# Fitting an antibody to a Ruminococcus DUF1934 protein

A tyrosine on a loop, beside strands rich in nonpolar side chains, marks this site on the DUF1934 domain-containing protein from Ruminococcus. Our binder is an antibody Fv, with heavy (HC) and light (LC) chains each numbered sequentially. Every structure and binding effect here comes from computation, not experiment.

Target: MESVLITMKTRQITPDGDEETELMTTGTCEMRDDTLQLSYEDTDATGFAGSTTTIQVANESLVTILRTGTANSNLTLETGRKHFCLYQTPYGAMTIGVQAKRLLCELEESSGSVEMEYIIDMNANFLSENTITIHWKRQEPQENTKGTK

Starting design: VH: EVQLVESGGGLVQPGGSLRLSCAASGFMLSDHFMNWVRQAPGKGLEWVGEIVDIYMDGTTHYAESVKGRFTISRDDSKNSLYLQMNSLKTEDTAVYYCARDNLKYNILFGPRLGIGPWGQGTTVTVSS VL: DIVMTQTPLSLSVTPGQPASISCKSSQSVIFQGSRNFLNWVLQKPGQSPQRLIYEASNRASGVPDRFSGSGSGTDFTLKISRVEAEDVGVYYCMQDLTGHTFGQGTKLEIK

A model of the two together, with the target as the first chain:
């Protein structure tokens, strides 16, 4: 289990344009039985303060995003198969379908990345096409770590 | 390109009725929360009401000042939003805007909201 | 009902100088512990309103980086680091957590 700096970038493409969000945070990285696990505490900046998010990458075909705490969810991204997630909004909870088009994972000595391309739908109606890129890098203990915004 | 165009404003006497329209292009109106917002002469913006997307049943909500008198609806075949205004009062004199609410679904960072784009507005004058 | 209160209601600013507008809500506008459903909208003279800031701190597309939003819960601030002539207009905060409520507006003028 290693301390890492995690950079997360999301991109969403809709008919009226695209939107990007980027966030840096500190967390832990661990390899178990060929499964990569990233964990970080959610903050006001991630939108789920009081929760812990765990991202598990198994092969280049399956990613699980688990959130526990003030918000609870379990989402699986799998190439070629649709999974469902309950998504909370100010206007109520919605069940969205999520299907990965492409999952890529690159691991190096002190860093790594995961890229996820996926489609979100509701009742088989297309909503958006999305990309998440997660990069982590081993954090050296010589300097203060900071929360990110 | 996303566009919203309001129409149907005009002069009407107190107690009368008008129906405003908002034609949308460049997106499917039913996939979004839509709002009516008004601005009385020389005053600030006032929310009138909303219709939620079809994924949340198309439920409508209204400001207390118009509840029971105004009705929001949409016609998906015409990609248009409507505001039926009944029992009009002089206080209802305003420029009326339609505006899209941009609810975004982000599986990592939670939902994102933002109001806009806005239409150009249509003027309603209620006077005797 | 969430009441939005802006201060000041009017600003007169020399070009190139900063401006700051406060917005307070009568109740928290936080969703799920952290997302602030607070918007800033600009209405330039003779124009319809336009997006400026959403979710307290995110600039809408095409908004210059001299505009920044901050705050959480009930207290929010819009800052313009260097006011330009094109920034004149009325600035509104608006919450969209429950219903929609606008502040009174802050009129920005060039001195």
């Amino acid at each position: 289990m290693e301390s890492v700096l995690i950079t997360m970038k999301t991109r969403q493409i809709t008919p009226d344009g695209d939107e990007e969000t980027e966030l840096m945070t500190t967390g832990t990285c661990e390899m178990r039985d060929d499964t990569l696990q990233l964990s970080y505490e959610d903050t006001d900046a991630t939108g789920f303060a009081g929760s812990t998010t765990t991202i598990q990458v198994a092969n280049e075909s399956l990613v699980t995003i688990l959130r526990t705490g003030t918000a609870n969810s379990n989402l699986t991204l799998e190439t070629g198969r649709k999974h469902f997630c309950l998504y909370q909004t100010p206007y109520g909870a919605m069940t969205i379908g999520v299907q990965a088009k492409r999952l890529l994972c690159e691991l190096e000595e002190s860093s790594g990345s995961v890229e996820m391309e996926y489609i979100i739908d509701m009742n088989a109606n297309f909503l958006s096409e999305n990309t998440i890129t997660i990069h982590w890098k081993r954090q050296e203990p010589q300097e203060n770590t900071k929360g990110t915004k | 390109e996303v566009q919203l165009v309001e129409s149907g404003g005009g002069l009407v006497q107190p107690g009368g009725s008008l129906r405003l329209s908002c034609a949308a292009s460049g997106f499917m109106l039913s996939d979004h929360f839509m709002n009516w917002v008004r601005q009385a002469p020389g005053k600030g913006l006032e929310w009138v009401g909303e219709i939620v997307d079809i994924y949340m049943d198309g439920t409508t909500h209204y400001a207390e000042s118009v509840k029971g008198r105004f009705t929001i609806s949409r016609d998906d075949s015409k990609n248009s939003l409507y505001l039926q205004m009944n029992s009009l009062k002089t206080e209802d004199t305003a420029v009326y805007y339609c505006a899209r609410d941009n609810l975004k679904y982000n599986i990592l960072f939670g939902p994102r909201l933002g109001i806009g784009p806005w239409g150009q507005g249509t003027t309603v004058t209620v006077s005797s | 009902d969430i009441v939005m209160t802006q201060t000041p209601l009017s600003l007169s600013v020399t070009p190139g100088q900063p401006a700051s507008i406060s917005c307070k809500s009568s109740q928290s506008v936080i969703f799920q512990g952290s997302r602030n459903f607070l918007n800033w909208v600009l209405q330039k003279p003779g124009q319809s309103p336009q997006r400026l800031i959403y979710e307290a701190s995110n600039r809408a597309s095409g908004v210059p980086d001299r505009f920044s939003g901050s705050g959480s819960g009930t207290d929010f601030t819009l800052k313009i680091s260097r006011v330009e002539a094109e920034d004149v207009g009325v600035y509104y905060c608006m919450q969209d957590l429950t219903g929609h409520t606008f502040g009174q507006g802050t009129k920005l003028e060039i001195k």

Each round tests one replacement against the baseline, the best design so far.

## Round 1: HC Y105H

In CDR-H3, HC Y105 rests against target Y87, M94 and L127, and its backbone hydrogen-bonds to target Q12. Does Y105H make a better binder?

Result: No, a worse one is predicted, with no reliable pose. Histidine may be too small and polar for this patch.

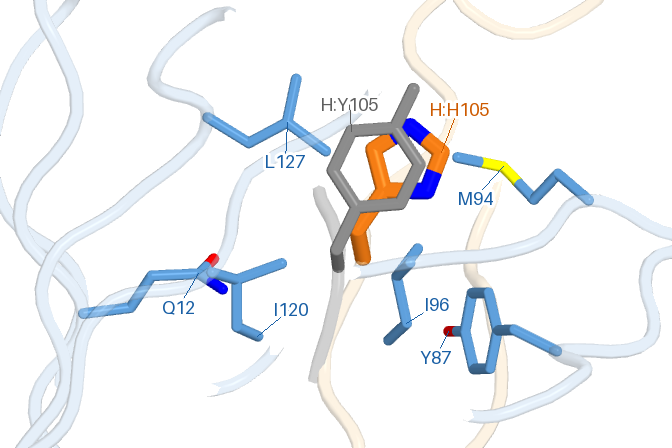
HC Y105H (old side chain gray, new orange) with target Q12, Y87, M94 and L127 (blue). The close-ups each come from a single predicted structure, whose polar contacts are dashed; a bond that most other predictions lack is treated as absent in the text.

## Round 2: HC L113P

HC L113, in CDR-H3, touches target P90 and Y91. Does L113P hurt or help?

Result: It hurts predicted binding. No dependable pose emerges; proline may distort the loop while removing leucine's reach.

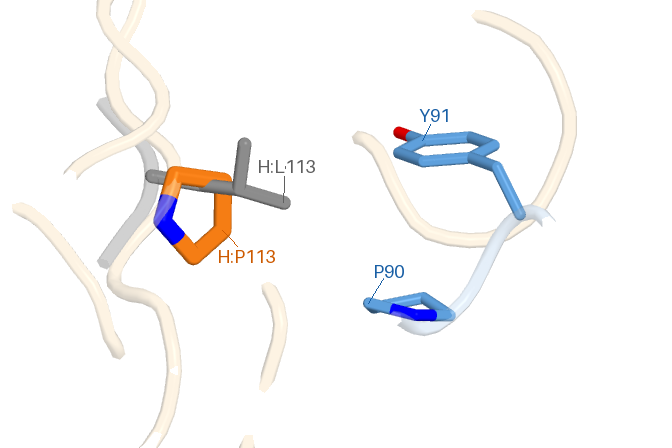
HC L113P with target P90 and Y91.

## Round 3: HC G110E

The backbone of HC G110, in CDR-H3, hydrogen-bonds to target Y87. Is G110E predicted to bind better?

Result: No, predicted worse. Its placement is uncertain, but a charged side chain probably fits poorly where glycine needed no room.

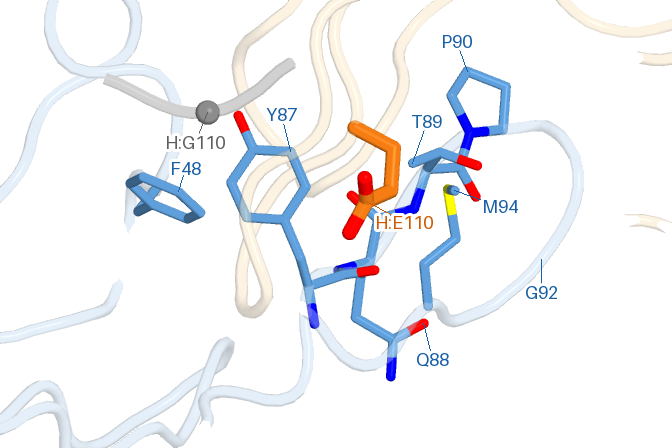
HC G110E laid onto the baseline pose, with target F48, Y87 and M94.

## Round 4: LC G33D

LC G33, in CDR-L1, has no steady target contact. Does binding survive G33D intact?

Result: No, it is predicted to weaken. With no trustworthy pose, contacts cannot explain this; the loop may need glycine's flexibility.

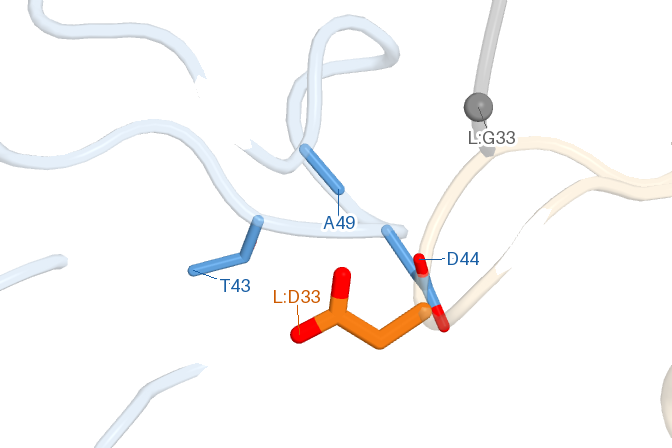
LC G33D laid onto the baseline pose, with target T43, D44 and A49.

## Round 5: HC P111S

HC P111, in CDR-H3, sits against target Y87 and T89. How does binding shift, if at all, with P111S?

Result: Predicted binding shifts downward, and the pose is unresolved. Serine probably sacrifices proline's rigidity and nonpolar surface.

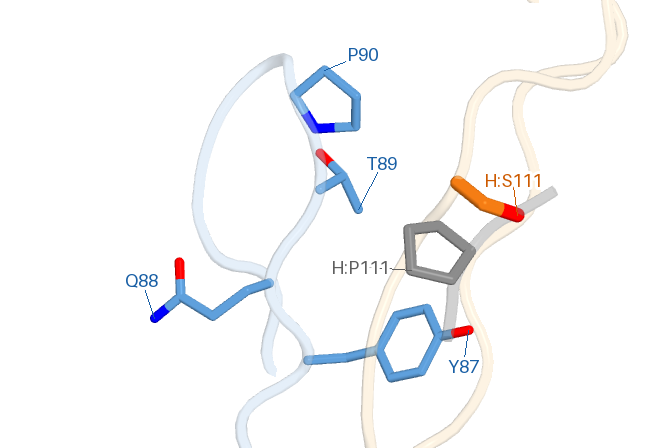
HC P111S laid onto the baseline pose, with target Y87 and T89.

## Round 6: LC L97Y

LC L97, in CDR-L3, grazes target P90. Does L97Y make a weaker binder?

Result: Yes, predicted weaker. The complex has no convincing arrangement, perhaps because tyrosine is too bulky here.

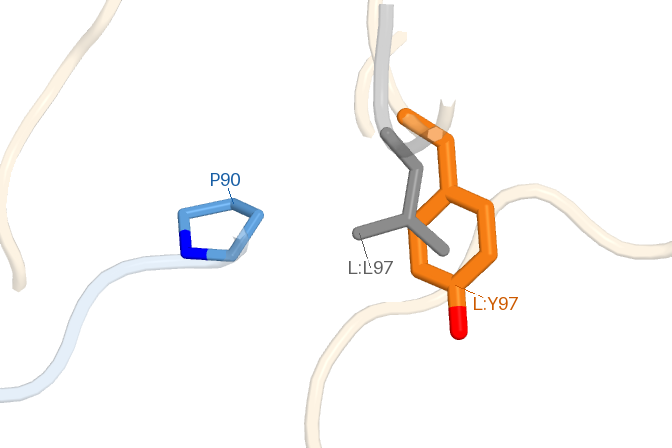
LC L97Y with target P90.

## Round 7: HC V52L

HC V52, in CDR-H2, makes no consistent contact with the target. Does V52L make a better binder?

Result: Yes, a far better one is predicted, and it becomes the baseline. Leucine reaches target Y91, suggesting that its extra carbon fills a gap beside the ring. Elsewhere, HC K104 gains a salt bridge to target E19 and HC Y105 meets target I96 and M122, while some contacts with target D16, P90 and G92 lapse.

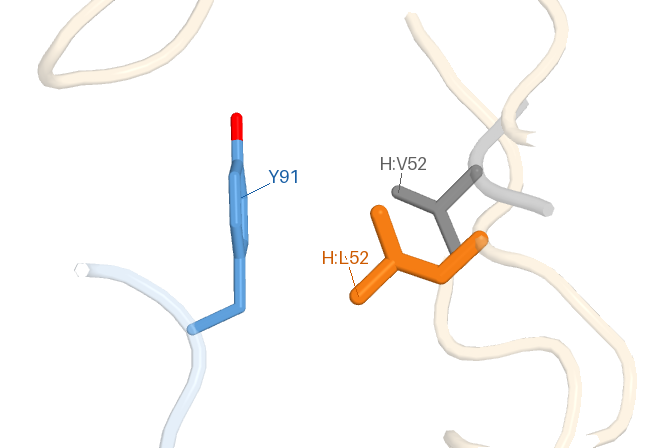
HC V52L with target Y91.

## Round 8: HC P111Y

HC P111 still lies against target Y87 and T89. Does P111Y hurt or help?

Result: It hurts modelled binding. Tyrosine keeps target T89 but loses Y87, as does the HC G110 backbone, and the salt bridge from HC R112 to target E19 disappears. Together with the serine result, this suggests proline's shape matters.

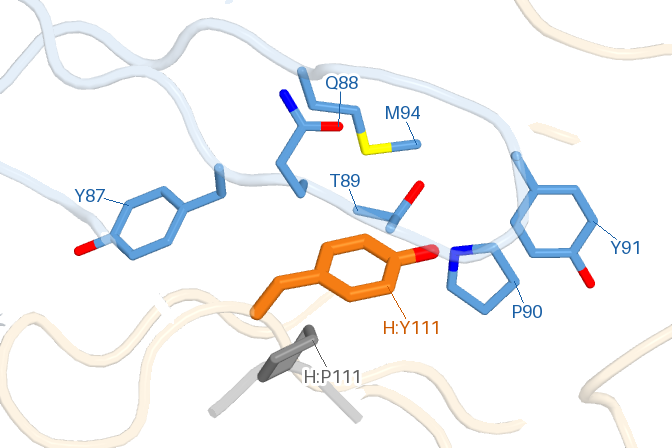
HC P111Y with target Y87, T89 and Y91.

## Round 9: LC R35W

LC R35, in CDR-L1, brushes target T21, L23, A45 and G47. Is R35W predicted to bind better?

Result: No, predicted worse. Tryptophan meets target F48, but LC G33 loses its backbone hydrogen bond to that residue. LC S34 gains contacts, so the large ring may push the loop into a less favorable arrangement.

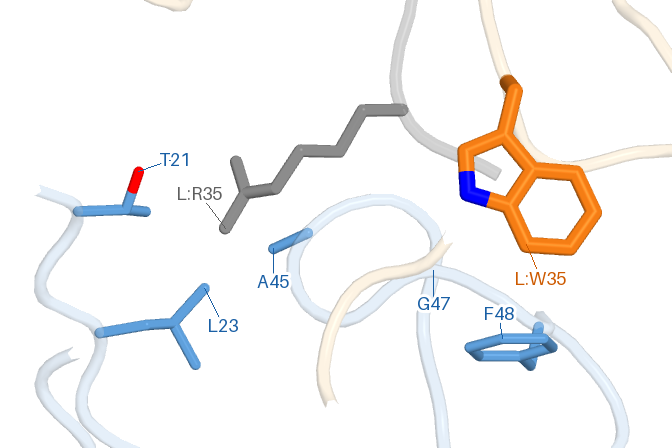
LC R35W with target A45, G47 and F48.

## Round 10: LC G99Y

LC G99, in CDR-L3, has no lasting target contact. Does binding survive G99Y intact?

Result: Yes, predicted binding is about the same, and the baseline stays. Tyrosine only skims target Y91, and a new backbone hydrogen bond between HC G110 and target T46 brings no evident benefit.

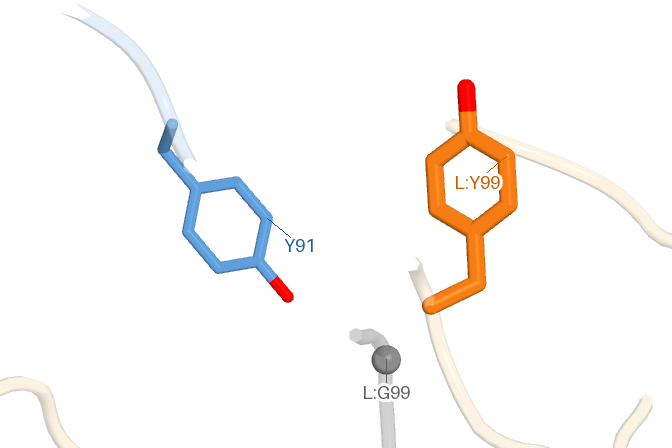
LC G99Y with target Y91.

## Round 11: HC M56L

HC M56, in CDR-H2, leans on target Y91 and M94. Does M56L shift binding either way?

Result: No appreciable shift is predicted, so methionine stays. Leucine keeps both contacts and adds target G92; either nonpolar side chain seems adequate.

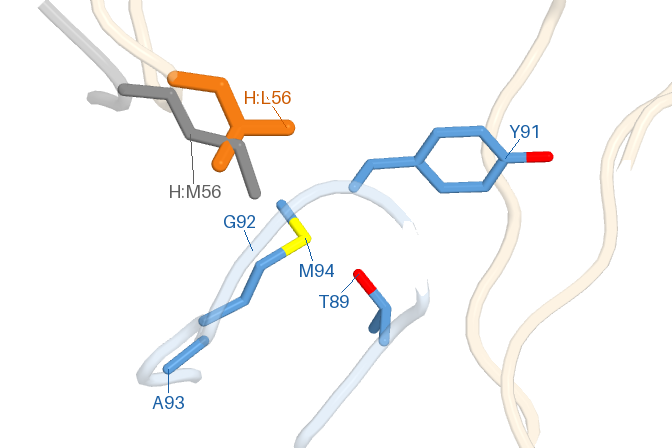
HC M56L with target Y91, G92 and M94.

## Round 12: HC L103F

HC L103, in CDR-H3, touches target T89. Does L103F make a weaker binder?

Result: Yes, predicted weaker. Phenylalanine keeps that contact, but HC L113 leaves target Y91, and LC bonds to target F48 and E19 disappear. The ring may crowd its neighbors.

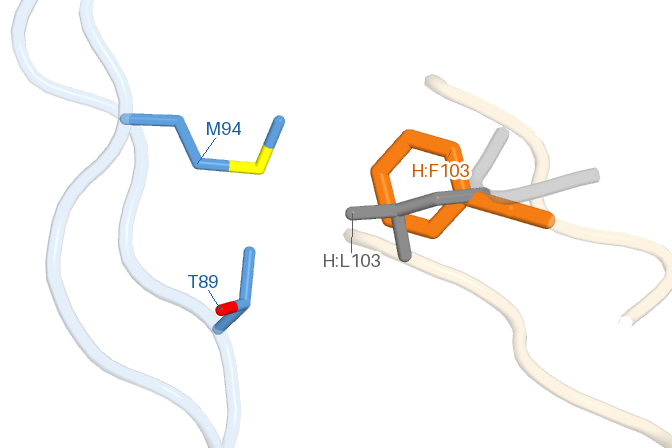
HC L103F with target T89 and M94.

## Round 13: HC N106D

HC N106, in CDR-H3, hydrogen-bonds through its backbone to target Y87. Does N106D make a better binder?

Result: Yes, it is predicted to, and it joins the baseline. The backbone bond persists, and HC P111 now touches target P90. Aspartate adds negative charge with little change in shape, but its own contacts do not explain the gain.

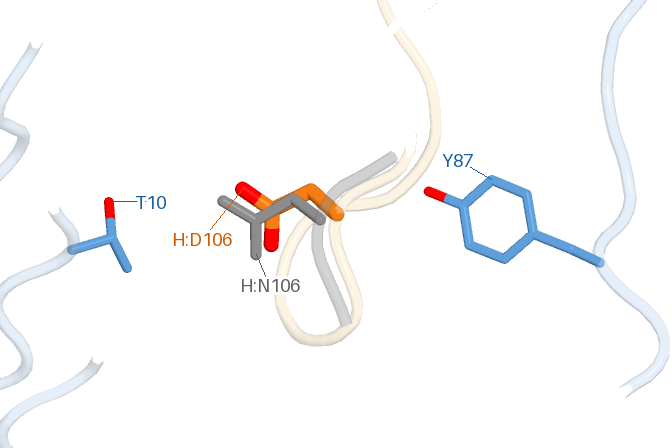
HC N106D with target T10 and Y87.

## Round 14: LC Y54N

LC Y54, in the framework, lightly touches target E19. Does Y54N hurt or help?

Result: Neither, by prediction, so tyrosine stays. Asparagine makes no steady contact, suggesting that the light touch contributes little.

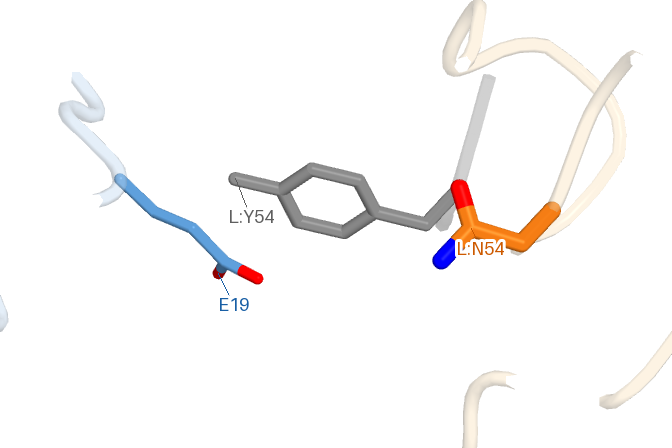
LC Y54N with target E19.

## Round 15: LC S61N

LC S61, in CDR-L2, grazes target D16 and G17. Is S61N predicted to bind better?

Result: Yes, predicted better, and it is carried forward. Asparagine also brushes target D18, HC D106 settles against target T10, and LC Y54 hydrogen-bonds to the backbone of target E20. A longer polar side chain may suit this acidic edge.

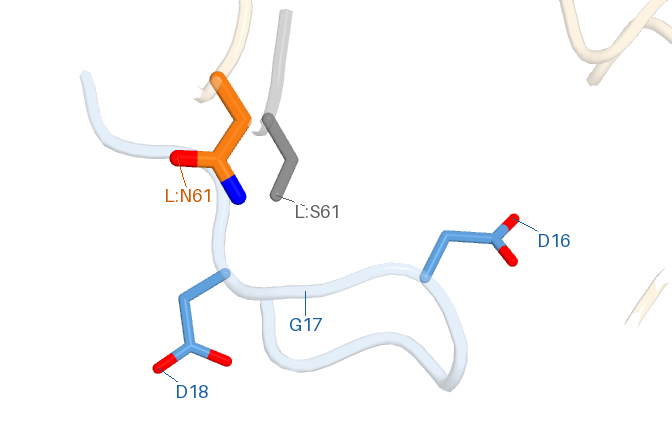
LC S61N with target D16, G17 and D18.

## Round 16: HC L113P

In the current baseline, HC L113 rests on target Y91. Does binding survive L113P in this setting?

Result: No, predicted binding weakens greatly. Proline has no steady target contact, and despite gains elsewhere, HC L103, F109 and P111 lose target T89, M8 and P90, respectively. Such scattered losses suggest a reshaped CDR-H3.

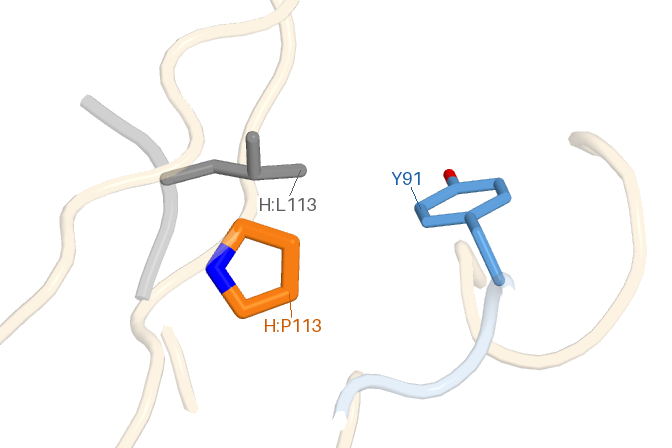
HC L113P with target Y91.

## What this target wants

The best design carries HC V52L, HC N106D and LC S61N, and is predicted to bind far better than the start.

Final design: VH: EVQLVESGGGLVQPGGSLRLSCAASGFMLSDHFMNWVRQAPGKGLEWVGEILDIYMDGTTHYAESVKGRFTISRDDSKNSLYLQMNSLKTEDTAVYYCARDNLKYDILFGPRLGIGPWGQGTTVTVSS VL: DIVMTQTPLSLSVTPGQPASISCKSSQSVIFQGSRNFLNWVLQKPGQSPQRLIYEASNRANGVPDRFSGSGSGTDFTLKISRVEAEDVGVYYCMQDLTGHTFGQGTKLEIK

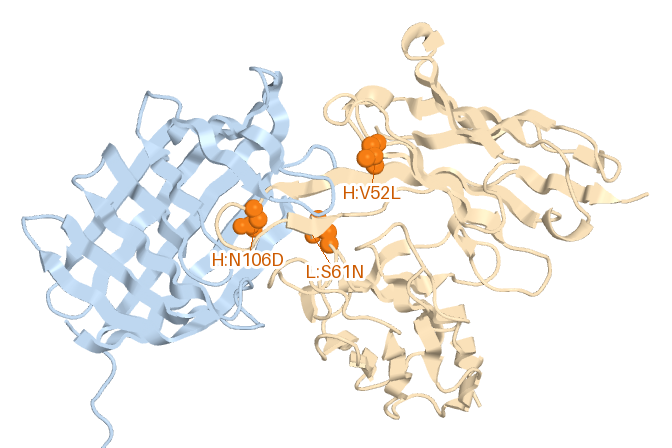
The final complex, with the target pale blue, the binder pale orange and side chains that differ from the start as orange spheres.

The predictions favor a largely nonpolar CDR-H3 against the target's strands. HC Y105 covers target Y87, M94, I96, M122 and L127. HC I107, L108 and F109, never varied here, cover a patch including target M8, L23, L75 and I132. Aspartate is preferred at HC 106, with glycine at HC 110 and proline at HC 111 beside target Y87.

Around target T89, P90 and Y91, the predictions favor leucine at HC 52, HC 103, HC 113 and LC 97, and either methionine or leucine at HC 56. The acidic edge around target D16 and E19 takes positive partners (HC R100, K104 and R112, and LC R51), with asparagine favored at LC 61.

They disfavor aromatic bulk at HC 103, HC 111, LC 35 and LC 97, acidic replacements for the glycines at HC 110 and LC 33, histidine at HC 105, serine at HC 111, and proline at HC 113.